Nanobody substitutions against an NlpC family hydrolase

The target was a cell wall-associated NlpC family hydrolase from Nonomuraea.

Target sequence: MTRKRPALAAVLLFCCMGSGYESVNAGERALNAALEMRGVPYSWGGGGANGPSFGIGRGATTVGFDCSGLTQYAWARAGVRIKRTARGQWRNGWPVPEGQVRPGDLVFYDSNPVSPGPEHVGIAVDGERIVHASSTGGFVTFAPLVRRGYMGAVRPAETAPTTSEAATG

Starting nanobody, numbered sequentially along the chain: QVQLQESGGGLVQAGGSLRLSCAASGYSVSTLVVGWYRQAPGKEREFVAAIFGRGITAYADSVKGRFTISRDNAKNTVYLQMNSLKPEDTAVYYCAATNVLEENLRRYWGQGTQVTVSS

Co-folded model of the target and the binder:
Amino acid sequence: MTRKRPALAAVLLFCCMGSGYESVNAGERALNAALEMRGVPYSWGGGGANGPSFGIGRGATTVGFDCSGLTQYAWARAGVRIKRTARGQWRNGWPVPEGQVRPGDLVFYDSNPVSPGPEHVGIAVDGERIVHASSTGGFVTFAPLVRRGYMGAVRPAETAPTTSEAATG
Amino acid sequence: QVQLQESGGGLVQAGGSLRLSCAASGYSVSTLVVGWYRQAPGKEREFVAAIFGRGITAYADSVKGRFTISRDNAKNTVYLQMNSLKPEDTAVYYCAATNVLEENLRRYWGQGTQVTVSS
């Protein structure tokens, strides 16, 4: 049971090495990794934690990323393992309230209201834009954060390989 | 607009080496995502190698360990070093680039350079 960090950790300005600062840095590191991938082709089923790759089906001849492969890559560069699919990523992070989206947050879209969403995910640049692997024939590029099908945002939580590593920090 | 000019192709014996060049103009190669593709007669064009971001590379399985892609910012050129060439590597090789500074991203292609590997 840990108390909330006091605001006196005015520490926001320290840029000092606390757990909270590591979380903010992780999102920024993830975003930077995604931004470095701008211009990489979209590939259905392509890419993941280890970088761009051939996809499957219609992506079998294209090296690049699909939407959740890019996000998995980005967060892997920040040292955080997330699920491979958009739905897995949606279910396995902390919900981010509207208006509190920060750089690196995962932003989800549901383009088919009759099926369980989400079908698409991007990475917040700020409160107005995402970077994402768009669609077949497209590239990793910018898009508006608020658009048709907006479902919500999630902040990835580190999934520790054992229960003790983060605690010993 | 990005313009790409391939060079360095030719006839080489199996086991030999060639270095292909993709010279870019119009923009710095540092703002380009660059890939090499090849097309053999009667076959679809296939991915060979690419260089992304600050130097992340990817290769087709058939060329890993034999081909190396690199970028020379001073010469505004991307290279494909091809070692241990096999007859199966015979194809027209194309470089392709995306300029990340453009608002609407698109892929630009060079005209291609022929590589022929004799047995």
């Amino acid at each position: 049971m840990t108390r909330k960090r006091p605001a006196l950790a005015a520490v926001l300005l320290f840029c000092c090495m606390g757990s909270g600062y590591e979380s903010v840095n992780a999102g920024e590191r993830a975003l930077n990794a995604a931004l470095e991938m701008r211009g990489v082709p979209y590939s259905w089923g392509g890419g993941g934690a280890n970088g761009p790759s051939f996809g499957i089906g219609r992506g079998a001849t294209t090296v690049g990323f699909d939407c959740s492969g890019l996000t998995q890559y980005a967060w892997a560069r920040a040292g955080v393992r997330i699920k491979r699919t958009a739905r897995g990523q949606w279910r396995n992070g902390w919900p981010v309230p509207e208006g509190q989206v920060r750089p690196g947050d995962l932003v989800f879209y549901d383009s088919n209201p009759v099926s369980p969403g989400p079908e698409h995910v991007g990475i917040a640049v700020d409160g107005e834009r995402i970077v994402h692997a768009s669609s077949t024939g497209g590239f990793v590029t910018f898009a508006p954060l608020v658009r048709r099908g907006y479902m919500g945002a999630v902040r990835p939580a580190e999934t520790a390989p054992t229960t003790s590593e983060a605690a010993t920090g | 607009q990005v313009q790409l000019q391939e060079s360095g192709g030719g006839l080489v014996q199996a086991g030999g080496s060639l270095r292909l060049s993709c010279a870019a103009s119009g923009y710095s190669v540092s703002t380009l995502v660059v890939g090499w593709y090849r097309q053999a007669p009667g076959k679809e064009r296939e991915f060979v190698a690419a260089i992304f971001g600050r130097g992340i590379t990817a290769y087709a399985d058939s060329v890993k360990g034999r081909f190396t892609i690199s970028r020379d910012n001073a010469k505004n050129t991307v290279y494909l070093q091809m070692n241990s060439l096999k007859p199966e590597d015979t194809a027209v090789y194309y470089c392709a680039a995306t300029n990340v500074l453009e608002e609407n991203l698109r892929r630009y292609w060079g005209q291609g350079t022929q590589v022929t590997v004799s047995s």

All structures and effects on binding described here were computed rather than measured, and may be mistaken.

The first step was Thr31Asn in CDR1, where the threonine had no consistent contact with the target. The variant outperformed the starting design in silico and became the parent. Asn31 found no lasting partner either, and binder Arg54 lost its packing against target Glu36, so the contacts did not explain the gain.

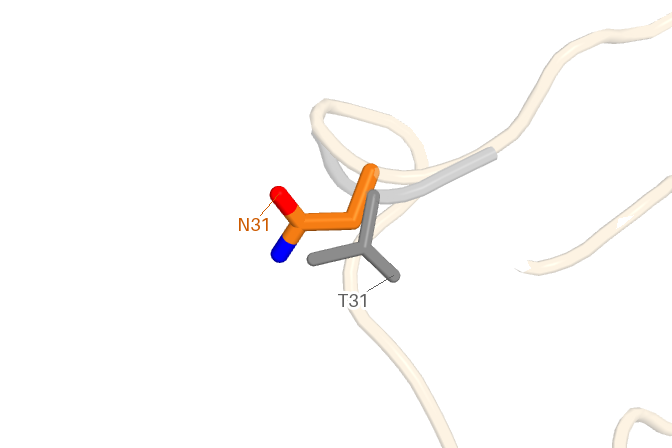
Thr31Asn, with the old side chain gray and the new one orange; target residues, blue in close-ups, are too distant to appear here. Only one of the repeated predictions is pictured each time, with dashes for its possible hydrogen bonds; the text goes by what most predictions agree on, which may be fewer bonds.

Gly53His replaced a CDR2 glycine that grazed target Glu36 and Met37. It was predicted to be damaging. The histidine lay against Glu36 and hydrogen-bonded to the backbone of target Arg38, while binder Arg54 regained Glu36. These additions may have been outweighed by the loss of glycine's backbone freedom.

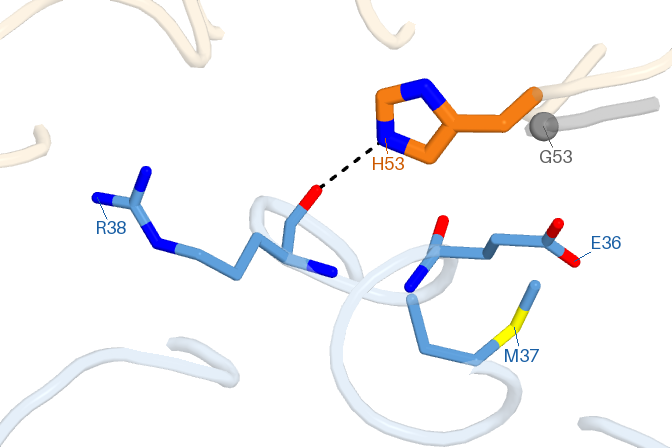
Gly53His with target Glu36, Met37 and Arg38.

In CDR3, Val100Pro changed a residue whose backbone hydrogen-bonded to target Arg38. This variant underperformed badly in silico. Pro100 kept the bond and packed against Arg38, and binder Val33, Phe52 and Ile56 picked up target Val40, Met37 and Tyr73, respectively. However, binder Thr98 lost target Phe139, suggesting that the rigid ring distorted the loop.

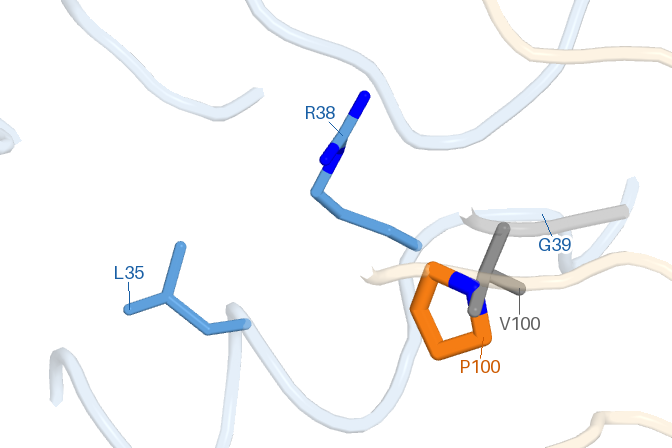
Val100Pro with target Leu35, Arg38 and Gly39.

Next came Thr98Asp, at a CDR3 threonine resting on target Gly39 and Phe139. The substitution was predicted to be severely damaging. No reliable pose emerged, so there were no new contacts to interpret. Burying a carboxylate between a glycine and an aromatic ring would plausibly be costly.

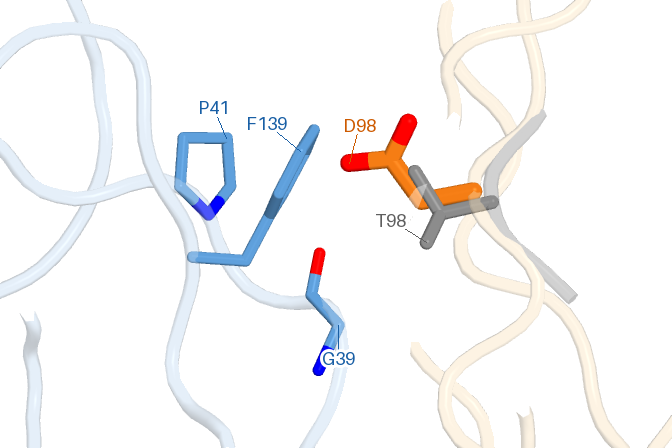
Thr98Asp laid onto the parent's pose, with target Gly39, Pro41 and Phe139.

Thr98Ile put a nonpolar branched side chain in the same spot beside target Gly39 and Phe139. It underperformed the parent in silico. Ile98 held Phe139 but lost Gly39, although binder Arg54 recovered target Glu36. The fit against Gly39 may have needed threonine's hydroxyl or its smaller size.

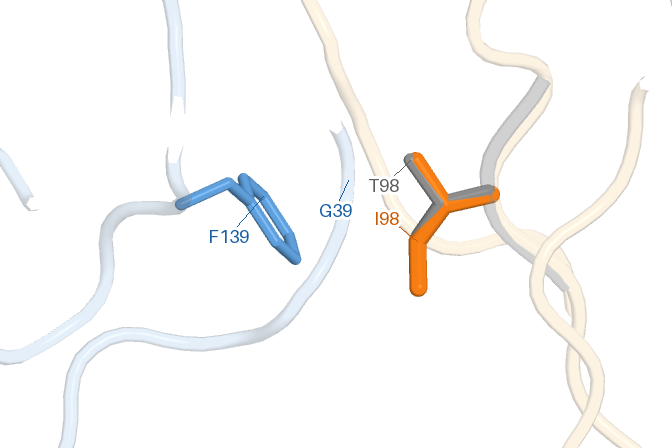
Thr98Ile with target Gly39 and Phe139.

Val33Leu lengthened a CDR1 side chain that sat against target Gly39. The predicted effect was very damaging, and the complex could not be modelled with confidence. Packing on a glycine means approaching the main chain closely, which probably left little room for leucine.

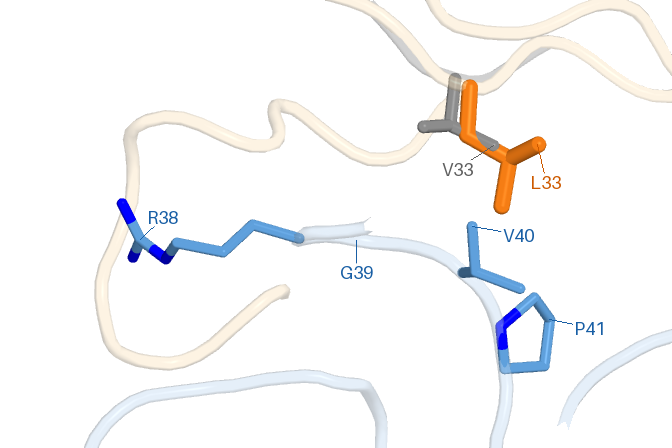
Val33Leu laid onto the parent's pose, with target Arg38, Gly39, Val40 and Pro41.

Val100Glu introduced an acid where the binder backbone bonded to target Arg38. In silico, it underperformed. The nanobody adopted a different pose, in which Glu100 formed a salt bridge with target Arg102. A negative charge may have been unwelcome near target Glu36 in the original arrangement.

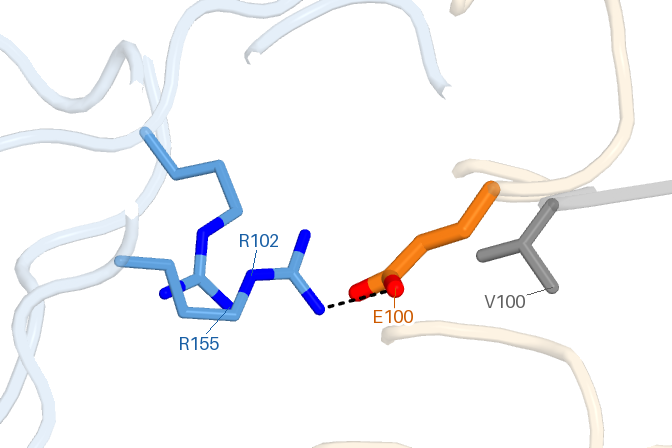
Val100Glu with target Arg102 and Arg155, the parent laid onto the variant's pose.

Thr98Asn placed a neutral amide at the position touching target Gly39 and Phe139. It was predicted to be highly damaging. Like isoleucine, asparagine retained only Phe139. Charge alone therefore could not account for the results here; the site seemed to prefer threonine's combination of compact branching and a hydroxyl.

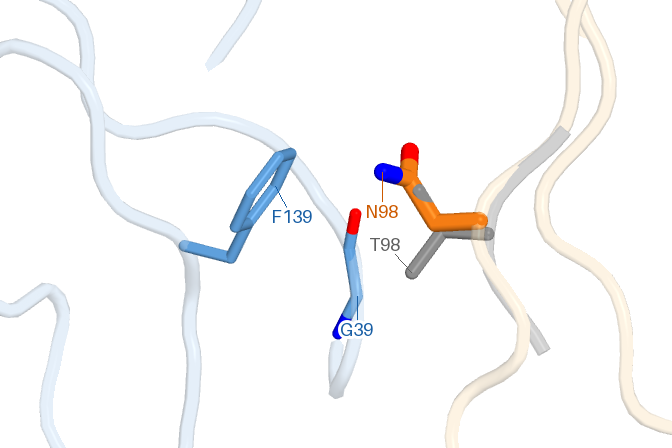
Thr98Asn with target Gly39 and Phe139.

Further along CDR3, Arg107Tyr exchanged an arginine that leaned on target Phe139. The variant underperformed in silico. Tyr107 still met Phe139, binder Phe52 gained target Met37, and binder Thr98 gained a hydrogen bond to the backbone of target Gly39. Nothing in these contacts explained the decline.

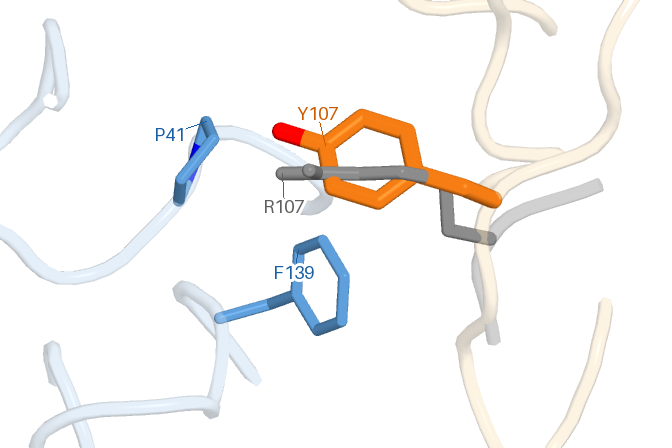
Arg107Tyr with target Pro41 and Phe139.

Val100Arg put a long, basic side chain on the residue whose backbone bonded to target Arg38. It was predicted to be advantageous, making Thr31Asn + Val100Arg the parent. Arg100 preserved the bond and packed against Arg38. Binder Arg54 and Ile56 gained target Glu36 and Tyr73, respectively, and binder Thr98 hydrogen-bonded to the backbone of target Gly39. Arginine's flexible stem probably added packing without straining the loop, and its charge may have suited nearby Glu36.

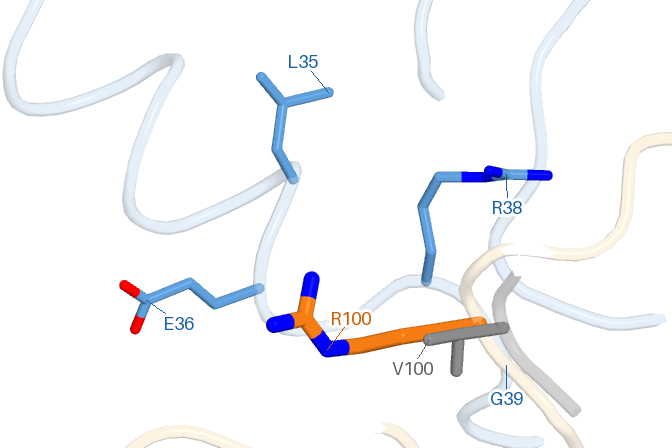
Val100Arg with target Leu35, Glu36, Arg38 and Gly39.

Ala58Val enlarged a CDR2 residue that only brushed target Val63. It outperformed the parent in silico and was carried forward. Val58 now packed against Val63, while binder Phe52 added target Met37 and binder Leu105 added target Arg38. The two extra methyl groups likely filled a small hydrophobic gap.

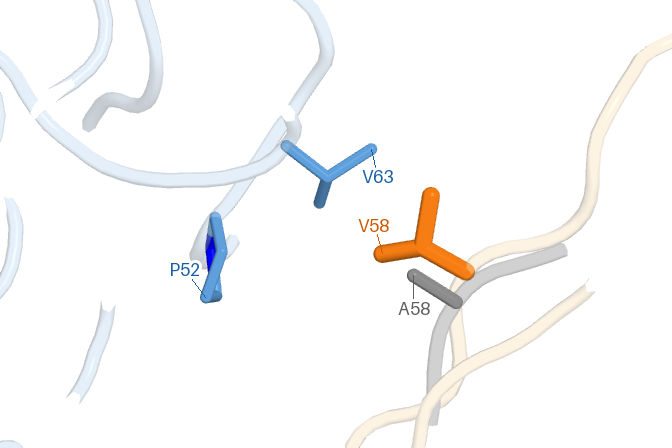
Ala58Val with target Pro52 and Val63.

Phe52Ile removed a CDR2 ring that spanned target Met37, Val40, Pro52 and Val63. This step was predicted to be damaging. Isoleucine kept the first three contacts but lost Val63, apparently being too short to cover the whole nonpolar patch.

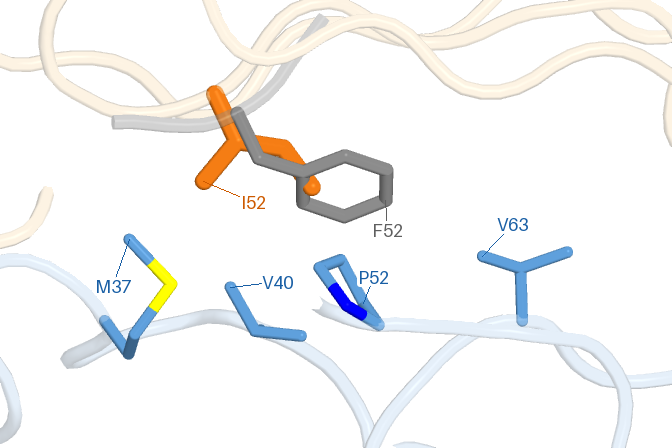
Phe52Ile with target Met37, Val40, Pro52 and Val63.

Arg100Ile replaced the arginine, which by now lay against target Glu36 and Arg38 and bonded to the latter through its backbone. The variant underperformed in silico. Ile100 retained only the packing on Arg38. Also lost were the hydrogen bonds from binder Thr98 to target Gly39 and from the backbone of binder Glu102 to Arg38, along with the contact between binder Val33 and target Val40. Arginine thus seemed to help seat its neighbours as well.

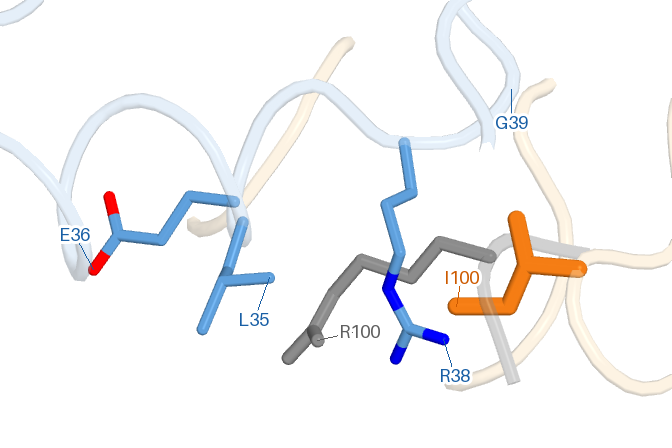
Arg100Ile with target Leu35, Glu36, Arg38 and Gly39.

Phe52Tyr added a hydroxyl to the ring covering target Met37, Val40, Pro52 and Val63. It was predicted to be tolerated, with no clear gain, so phenylalanine stayed. Tyr52 lost Val63, and binder Val33 lost target Gly39. Since isoleucine had also lost Val63 and fared worse, a broad aromatic face probably mattered more than that particular contact.

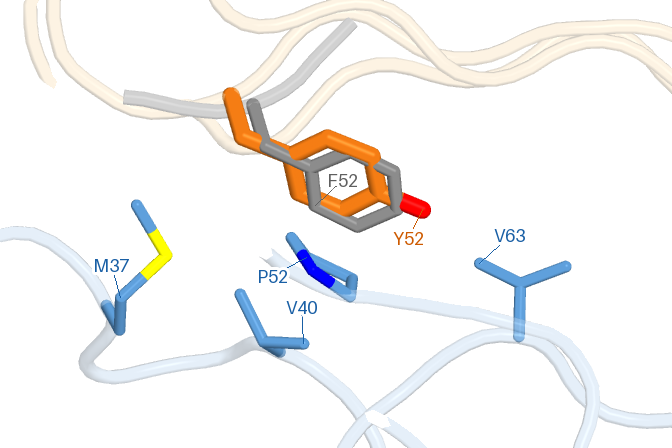
Phe52Tyr with target Met37, Val40, Pro52 and Val63.

Leu105Ile moved the branch point of a CDR3 side chain touching target Arg38, Gly39, Phe139 and Thr141. The variant roughly matched the parent in silico, and leucine was retained. Ile105 kept only Gly39 and Phe139, while binder Arg107 gained Phe139, perhaps compensating for the narrower reach.

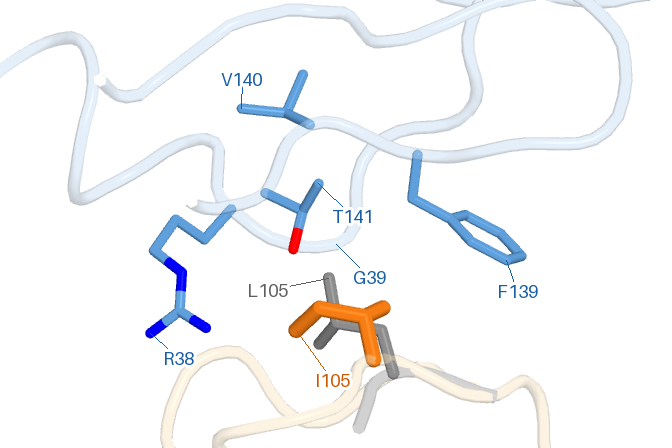
Leu105Ile with target Arg38, Gly39, Phe139, Val140 and Thr141.

Arg106Gly removed a CDR3 side chain at a position in only glancing contact with target Phe139. The prediction was that this was severely damaging. Gly106 made the same marginal contact, so the interface offered no direct explanation. Glycine may have loosened the loop that positioned binder Thr98, Arg100 and Leu105.

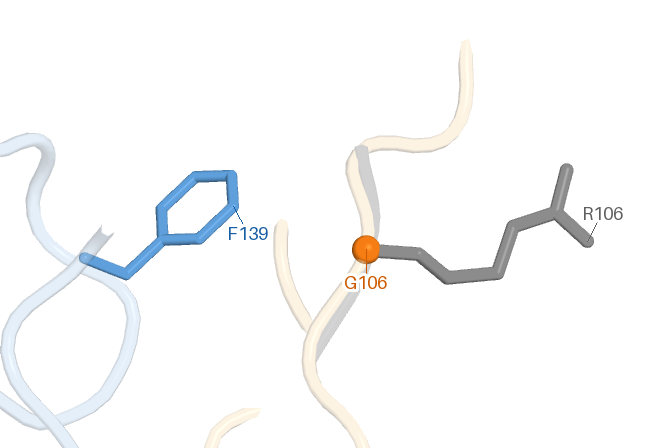
Arg106Gly with target Phe139.

The best design overall was Thr31Asn + Ala58Val + Val100Arg, which far outperformed the starting nanobody in silico and had a confidently predicted interface.

Final sequence: QVQLQESGGGLVQAGGSLRLSCAASGYSVSNLVVGWYRQAPGKEREFVAAIFGRGITVYADSVKGRFTISRDNAKNTVYLQMNSLKPEDTAVYYCAATNRLEENLRRYWGQGTQVTVSS

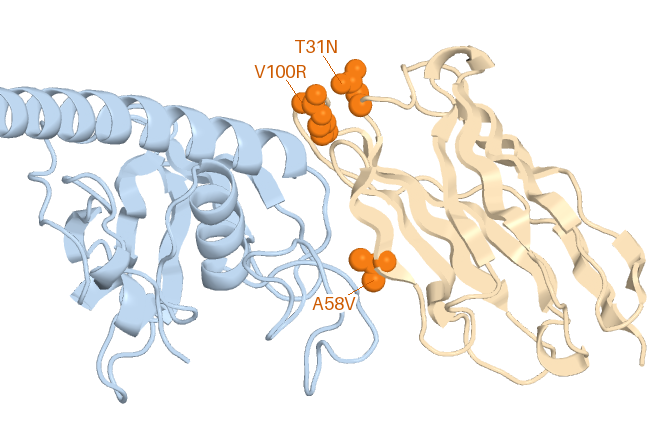
The final complex, with the target pale blue, the binder pale orange and the side chains from Thr31Asn + Ala58Val + Val100Arg as orange spheres.

Taken together, the predictions favored a binder that gripped the target's Glu36 to Val40 stretch and covered the nonpolar residues around it. In CDR3, that meant threonine at 98, bonded to the backbone of target Gly39 and resting on Phe139; arginine at 100, lying along target Glu36 and Arg38; and leucine or isoleucine at 105, over Gly39 and Phe139. The backbones of binder residues 100 and 102 also held Arg38. In CDR2, they favored an aromatic ring at 52 over target Met37, Val40 and Pro52, and valine rather than alanine at 58 against target Val63. In CDR1, compact valine suited 33, and asparagine was preferred at 31 for no evident reason. Binder Phe47 on target Phe54 and Val63, binder Ile56 on target Tyr73, and a salt bridge from binder Arg54 to target Glu36 completed the modelled interface, although those positions were never varied.

The predictions disfavored aspartate, asparagine or isoleucine at binder position 98; proline, glutamate or isoleucine at 100; leucine at 33; isoleucine at 52; histidine at 53; glycine at 106; and tyrosine at 107. Several of these added contacts and still underperformed, so extra packing appeared worthwhile only where the loops could accommodate it.